User: The target is an ABM domain-containing protein.

Target sequence: MTLLLVAVVEMVAGHEEAGRRYEDDVLTLLGRHGGVLERRMRDTTGGAEVQVIRFDERSGLDSFLADPRRAALRAEVGEAAPATRVLEVRDV

Starting nanobody: QLQLVESGGGLVQAGGSMRLSCAASGSLDNYVGGWHRQAPGKQRELVAAISDVGSAYDDSVKGRFTISRDNTKNTVYLQMNSLKVEDTAVYYCARVKVSFGDKYYWGQGTQVTVSS

Modelled complex:
């Protein structure tokens, strides 16, 4: 069953560039897990992003979150890591 | 709550081998196990990470270090071969309960000293 997510990613003040690079790198991992970035939008102030992500199956989301490459990227960015809120959504 | 206990550190000659162990006091589903290290005056850096998906290594340790785990013992291991003086550091084990907001659990650290 396909899974559709809307992620709201809020950058840490003063670390917006580092947060954006982190997101750039992490999003490249989606394809390994049956995920696709369908749309990526930044708010006009540059402090937040909205990402629309689709996975072929929920197991793909689970493996993406557990990918040790994602853990390595998270360790590199450290305290500059953005805060992410996720909504699981469906068409209506 | 979750407590991590490292063991296996100490003094070793360059070219030698050592195995670190990290036992968890309780079960943690959906986690990434890892080893980090911090040399004097440097930032803590990831050495290796492992999960059901696979493993990842820092370039400086590829081919020399192997991360593994035994889920029946809630233990993650780091086998370190061909040790170099540059590997001298305090080694910290970590467990990450994965989510969009990842939660980290850290050990207290174990000293590894590689003498020339």
């Amino acid at each position: 069953m396909t899974l559709l997510l809307v992620a709201v990613v809020e950058m840490v003040a003063g670390h917006e560039e580092a947060g954006r690079r982190y997101e750039d790198d992490v999003l490249t991992l989606l394809g390994r897990h049956g995920g696709v970035l369908e749309r990526r939008m930044r708010d006009t102030t540059g402090g937040a992003e909205v990402q629309v992500i689709r996975f072929d199956e929920r197991s793909g989301l689970d493996s993406f979150l557990a990918d040790p490459r994602r853990a390595a990227l998270r360790a590199e960015v450290g305290e500059a890591a953005p805060a992410t809120r996720v909504l699981e959504v469906r068409d209506v | 709550q979750l407590q991590l206990v490292e063991s296996g550190g100490g003094l070793v000659q360059a070219g030698g081998s050592m195995r670190l162990s990290c036992a968890a006091s309780g079960s943690l589903d959906n986690y990434v196990g890892g080893w980090h290290r911090q040399a004097p005056g440097k930032q803590r850096e990831l050495v290796a990470a492992i999960s059901d998906v696979g493993s990842a290594y820092d370039d400086s340790v590829k081919g020399r270090f192997t991360i593994s785990r035994d889920n029946t013992k809630n233990t993650v291991y780091l086998q370190m071969n061909s040790l170099k003086v540059e590997d001298t550091a305090v080694y910290y084990c970590a467990r990450v309960k994965v989510s969009f907001g990842d939660k980290y659990y850290w050990g207290q650290g174990t000293q590894v000293t590689v003498s020339s």

All structures and outcomes here are computed predictions, with nothing measured in a lab. How does the first candidate, V98L in the nanobody, fare?

Model: Predicted affinity falls sharply. V98, in CDR3, rests against target L65 and A66, whereas with leucine the complex cannot be placed reliably. The space may be too tight for a longer side chain, though there are no new contacts to confirm this.

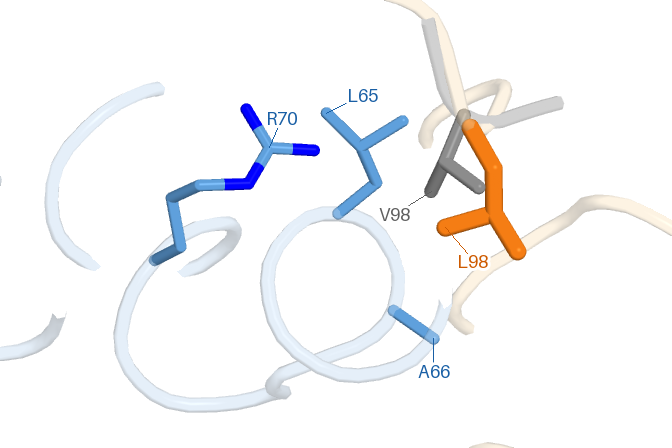
V98L beside target L65, A66 and R70, with the old side chain gray, the new one orange and target residues blue. Each close-up shows one of several predicted models, with close polar atoms joined by dashes; the discussion ignores those that don't recur across predictions.

User: What about F100L, also in CDR3?

Model: Predicted binding is essentially unchanged, so the starting nanobody remains the working design. F100 touches target L61, L65 and V86. Leucine loses L65 but apparently covers enough of this hydrophobic patch.

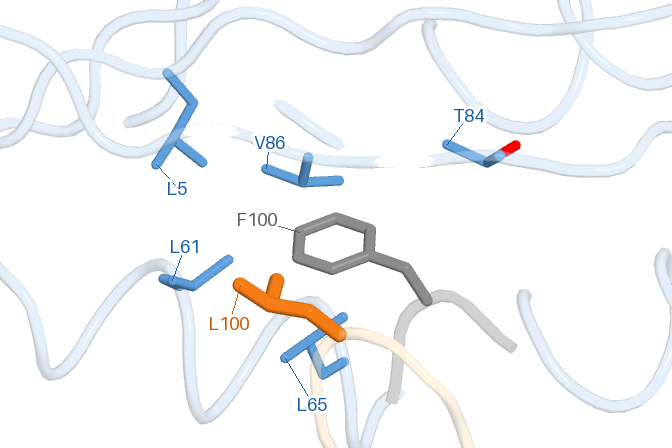
F100L with target L61, L65 and V86.

User: And A56V in CDR2?

Model: This candidate is superior by the score and becomes the working design. Alanine meets only target P68, while the larger valine also reaches R69, which probably explains the gain. Nearby, binder V32 picks up contact with P68 as binder A49 slips away from it.

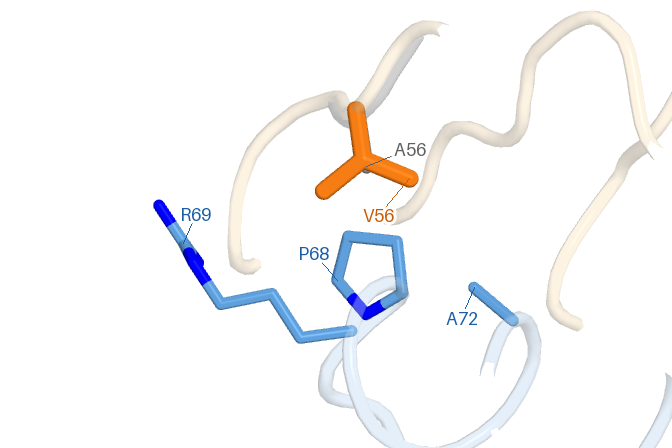
A56V near target P68, R69 and A72.

User: What does G101N do in CDR3?

Model: Predicted affinity rises greatly, and the edit is carried forward. Glycine has no stable contact, but asparagine lies against target T84 and hydrogen bonds to its backbone. Binder F100 now touches T84 too, and binder S99 gains a backbone hydrogen bond to target R70, suggesting that the whole loop seats better.

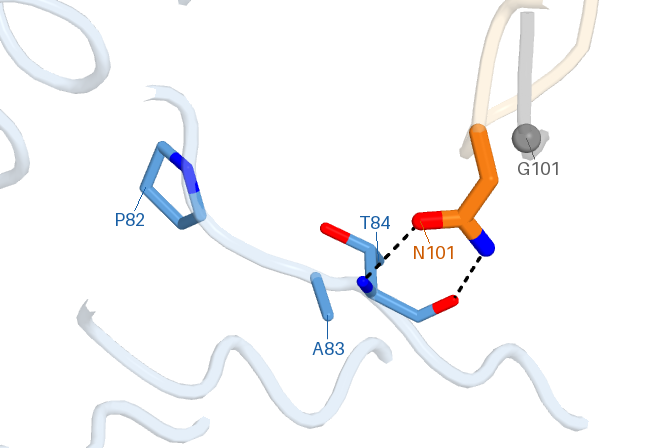
G101N alongside target P82, A83 and T84.

User: How about A49I in CDR2?

Model: It is about level by the score, so A49 stays. Alanine only grazes target P68, while isoleucine contacts P68, A71 and A72, and binder D102 gains target R74. However, binder V32 loses target P68 and binder V98 loses target A66, so the changes may cancel.

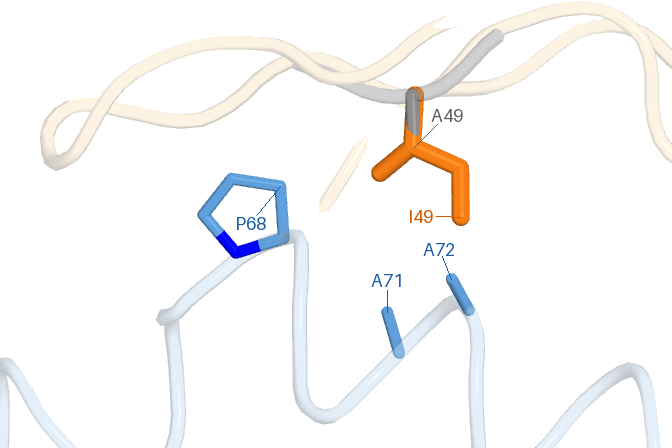
A49I with target P68, A71 and A72.

User: What happens with V53R in the same loop?

Model: Predicted binding is reduced. Valine nestles against target S63, A66, D67 and P68. Arginine adds a hydrogen bond to S63 but gives up D67 and P68, while binder V32 and S51 also lose packing. The new bond seems a poor trade for that close fit.

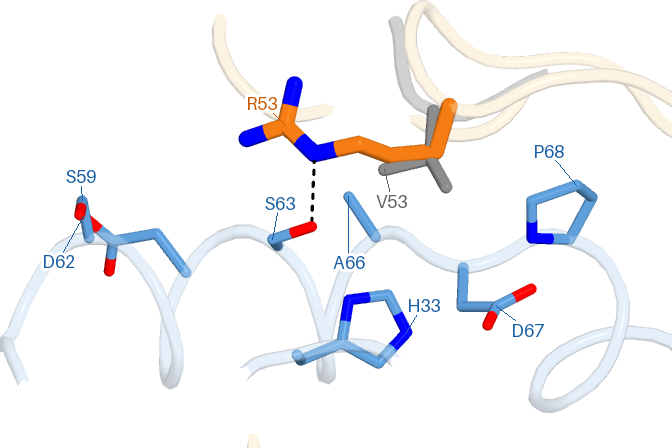
V53R among target S63, A66, D67 and P68.

User: And Y104H in CDR3?

Model: This candidate is expected to be a much weaker binder. Tyrosine lies against target R74, whereas the smaller histidine just brushes A75. Binder F100 gains backbone hydrogen bonds to target R70 and R74, but these apparently cannot replace a broad aromatic ring against the arginine.

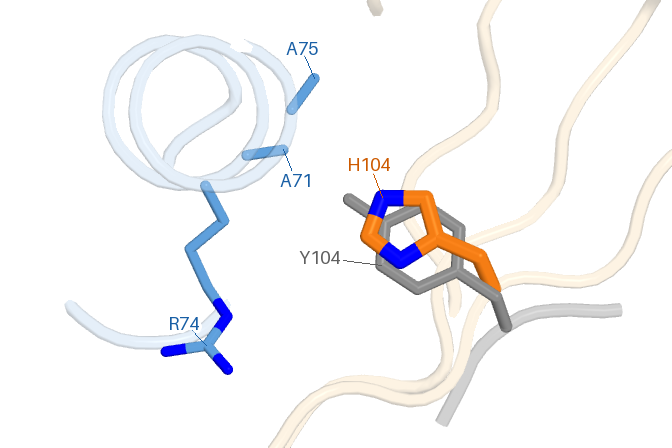
Y104H near target A71, R74 and A75.

User: How does F100I compare?

Model: Predicted affinity is far lower. In the working design, F100 spans target L5, L61, L65, T84 and V86. Isoleucine loses L5 and L61, perhaps because it is shorter and branches near the backbone. Binder S51 also loses packing against target A66, although binder Y104 gains a hydrogen bond to the backbone of target A71.

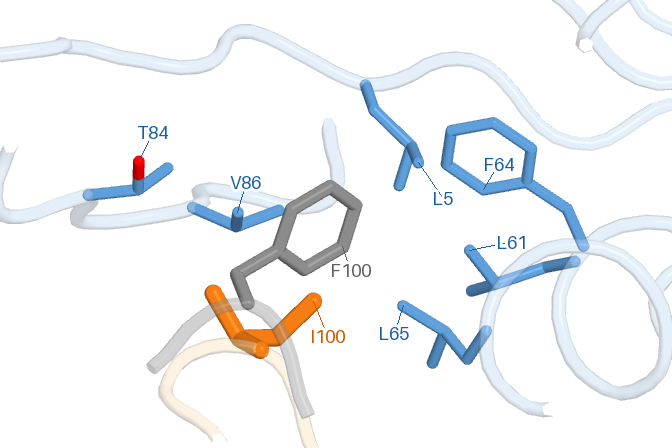
F100I with target L5, L61, L65, T84 and V86.

User: What about N101W?

Model: It is far inferior by the score. Tryptophan touches target T84 and R85 but lacks asparagine's hydrogen bond to the T84 backbone, and binder S51 loses packing against target A66. This target strand seems to need a polar partner more than added bulk.

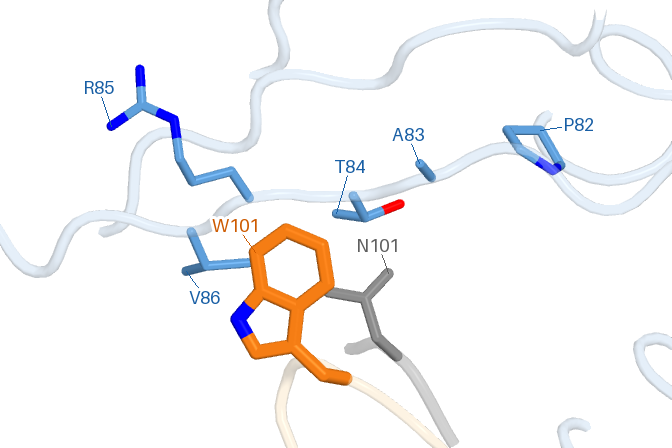
N101W beside target T84 and R85.

User: And F100M?

Model: Predicted affinity falls. Of phenylalanine's target partners, methionine keeps only V86. The hydrogen bonds from binder S99 to target R70 and binder N101 to target T84 also vanish, so the rigid ring may help hold its neighbors in position.

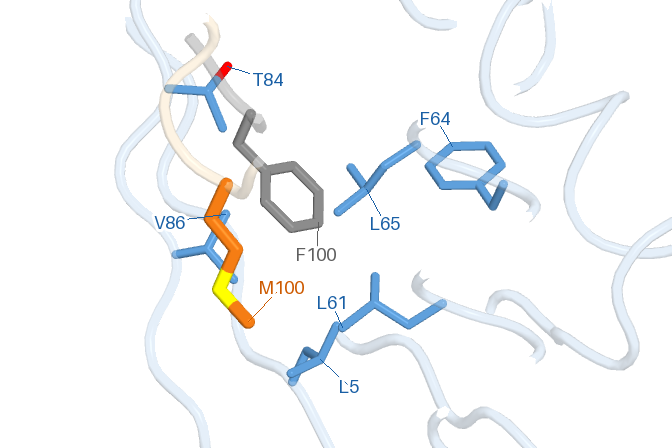
F100M among target L5, L61, L65, T84 and V86.

User: What does V53T do?

Model: Predicted binding is greatly reduced. Threonine is close to valine in shape, yet it retains only target S63, losing A66, D67 and P68. Replacing a methyl with a hydroxyl likely spoils a fit that depends on nonpolar contact.

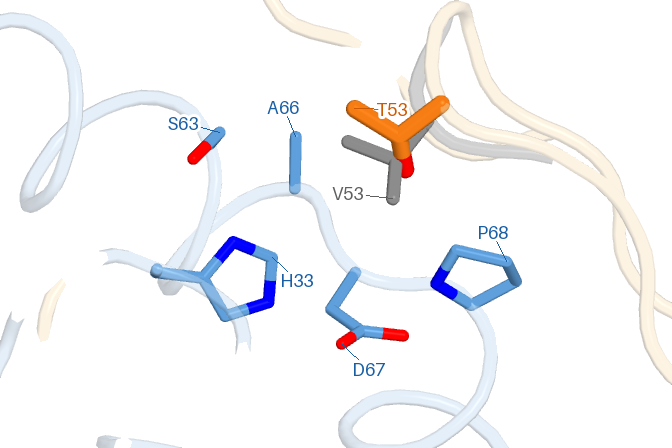
V53T with target S63, A66, D67 and P68.

User: How does S99Y fare in CDR3?

Model: A much weaker binder is expected. Serine's backbone hydrogen bond to target R70 disappears, and tyrosine only skims L65 and R70. Since that bond comes from the main chain, the large ring may be shifting the loop.

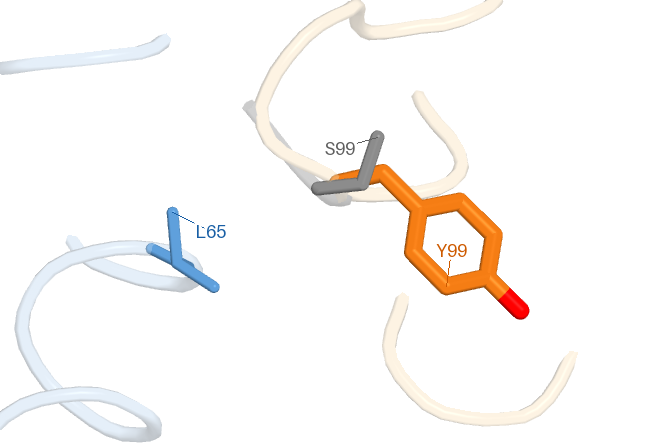
S99Y next to target L65.

User: What about S51W in CDR2?

Model: Predicted affinity falls steeply. Serine sits against target A66 and hydrogen bonds to its backbone. Tryptophan yields no dependable binding arrangement, plausibly because it cannot fit where serine approaches the helix so closely.

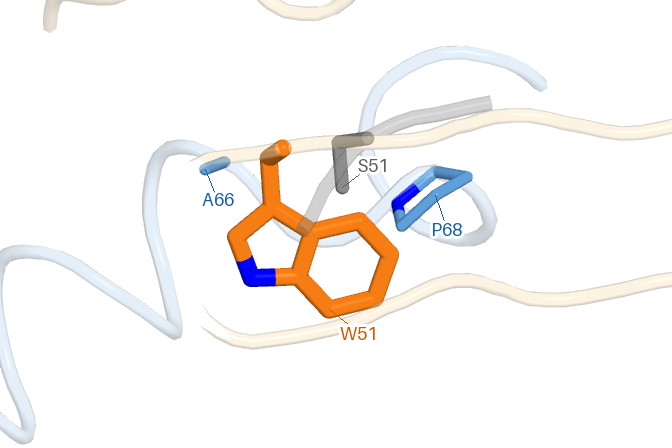
S51W near target A66 and P68.

User: And N30G in CDR1?

Model: Predicted affinity is about the same, and the working design keeps N30. Neither residue makes lasting contact with the target, consistent with a position outside the interface.

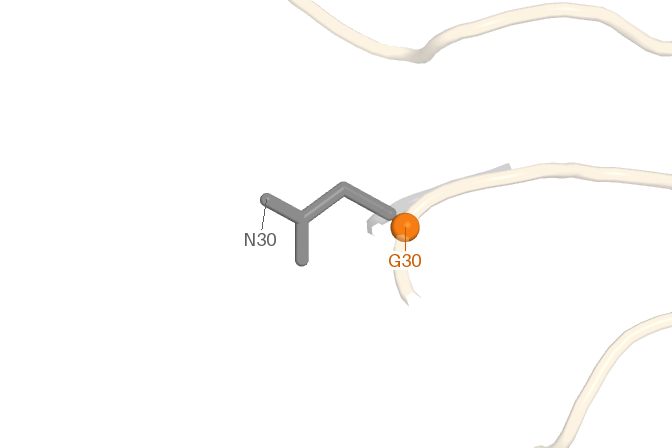
N30G, with no target residue close enough to draw.

User: What happens with V96I in CDR3?

Model: Predicted binding is improved, and I96 joins the working design. Valine has no persistent target contact, isoleucine merely grazes target A71, and binder V32 loses target P68. These contacts do not explain the gain.

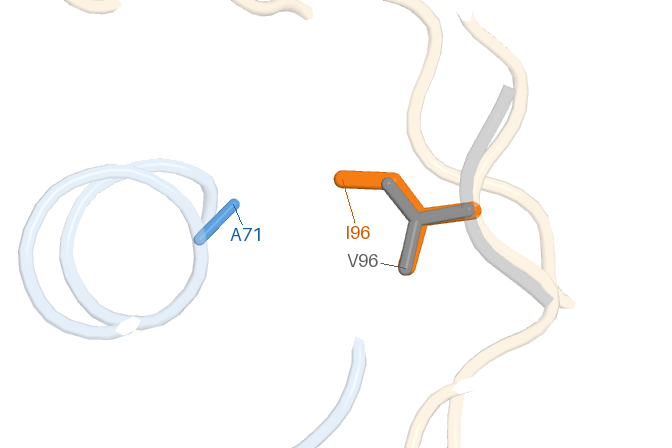
V96I beside target A71.

User: How about G54I in CDR2?

Model: This candidate is inferior by the score. Isoleucine presses against target P68, which glycine hardly reaches, and binder V32 and S51 also gain P68. But S51 loses its hydrogen bond and packing with target A66, and binder V53 loses target S63. The added bulk seems to move CDR2 off more useful contacts.

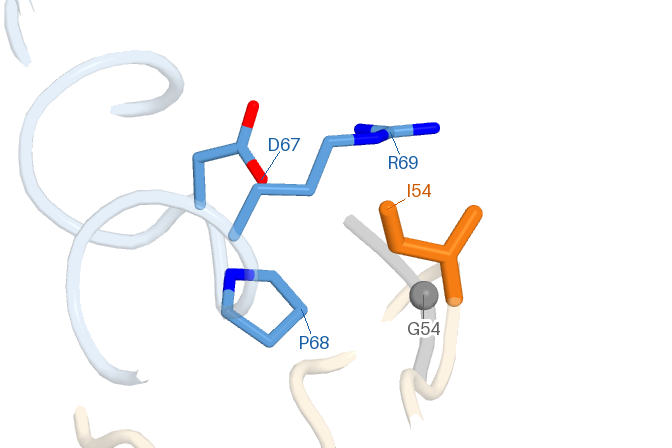
G54I with target D67, P68 and R69.

User: Which design is best overall?

Model: The one combining A56V, G101N and V96I, whose predicted affinity is far higher than the starting nanobody's.

Its sequence: QLQLVESGGGLVQAGGSMRLSCAASGSLDNYVGGWHRQAPGKQRELVAAISDVGSVYDDSVKGRFTISRDNTKNTVYLQMNSLKVEDTAVYYCARIKVSFNDKYYWGQGTQVTVSS

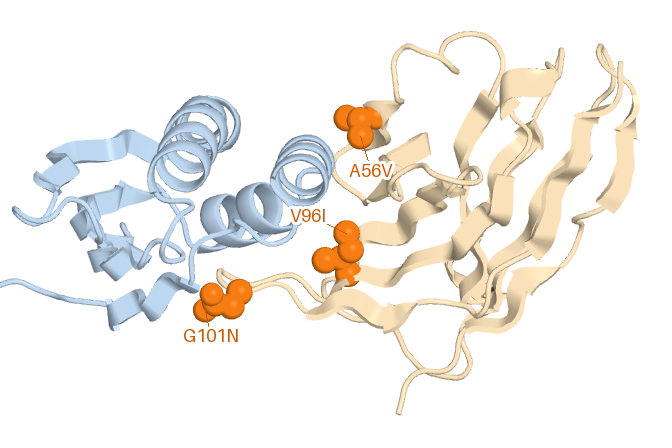
The final complex, with the target pale blue, the binder pale orange and the side chains from A56V, V96I and G101N as orange spheres.

User: What does this target want from a binder?

Model: In CDR3, the predictions favor a hydrophobic side chain that reaches well into the patch around target L5, L61, L65 and V86. F100 does this, and leucine is comparable in the starting design. They also favor polar N101 bonding to the target T84 backbone, compact V98 against target L65 and A66, small S99 at target R70 and aromatic Y104 against target R74. I96 helps for unclear reasons. Binder D102 forms a salt bridge with target R70, though no candidate tests it.

In CDR2, the predictions favor a close fit along target S63 to R69, with small S51 bonding to the A66 backbone, glycine at binder position 54, and nonpolar valines at 53 and 56.

They argue against extra bulk at binder positions 51, 54, 98 and 99, polar or charged replacements for V53, isoleucine or methionine at 100, tryptophan at 101 and histidine at 104. New contacts are not expected to pay when they displace backbone hydrogen bonds or snug packing.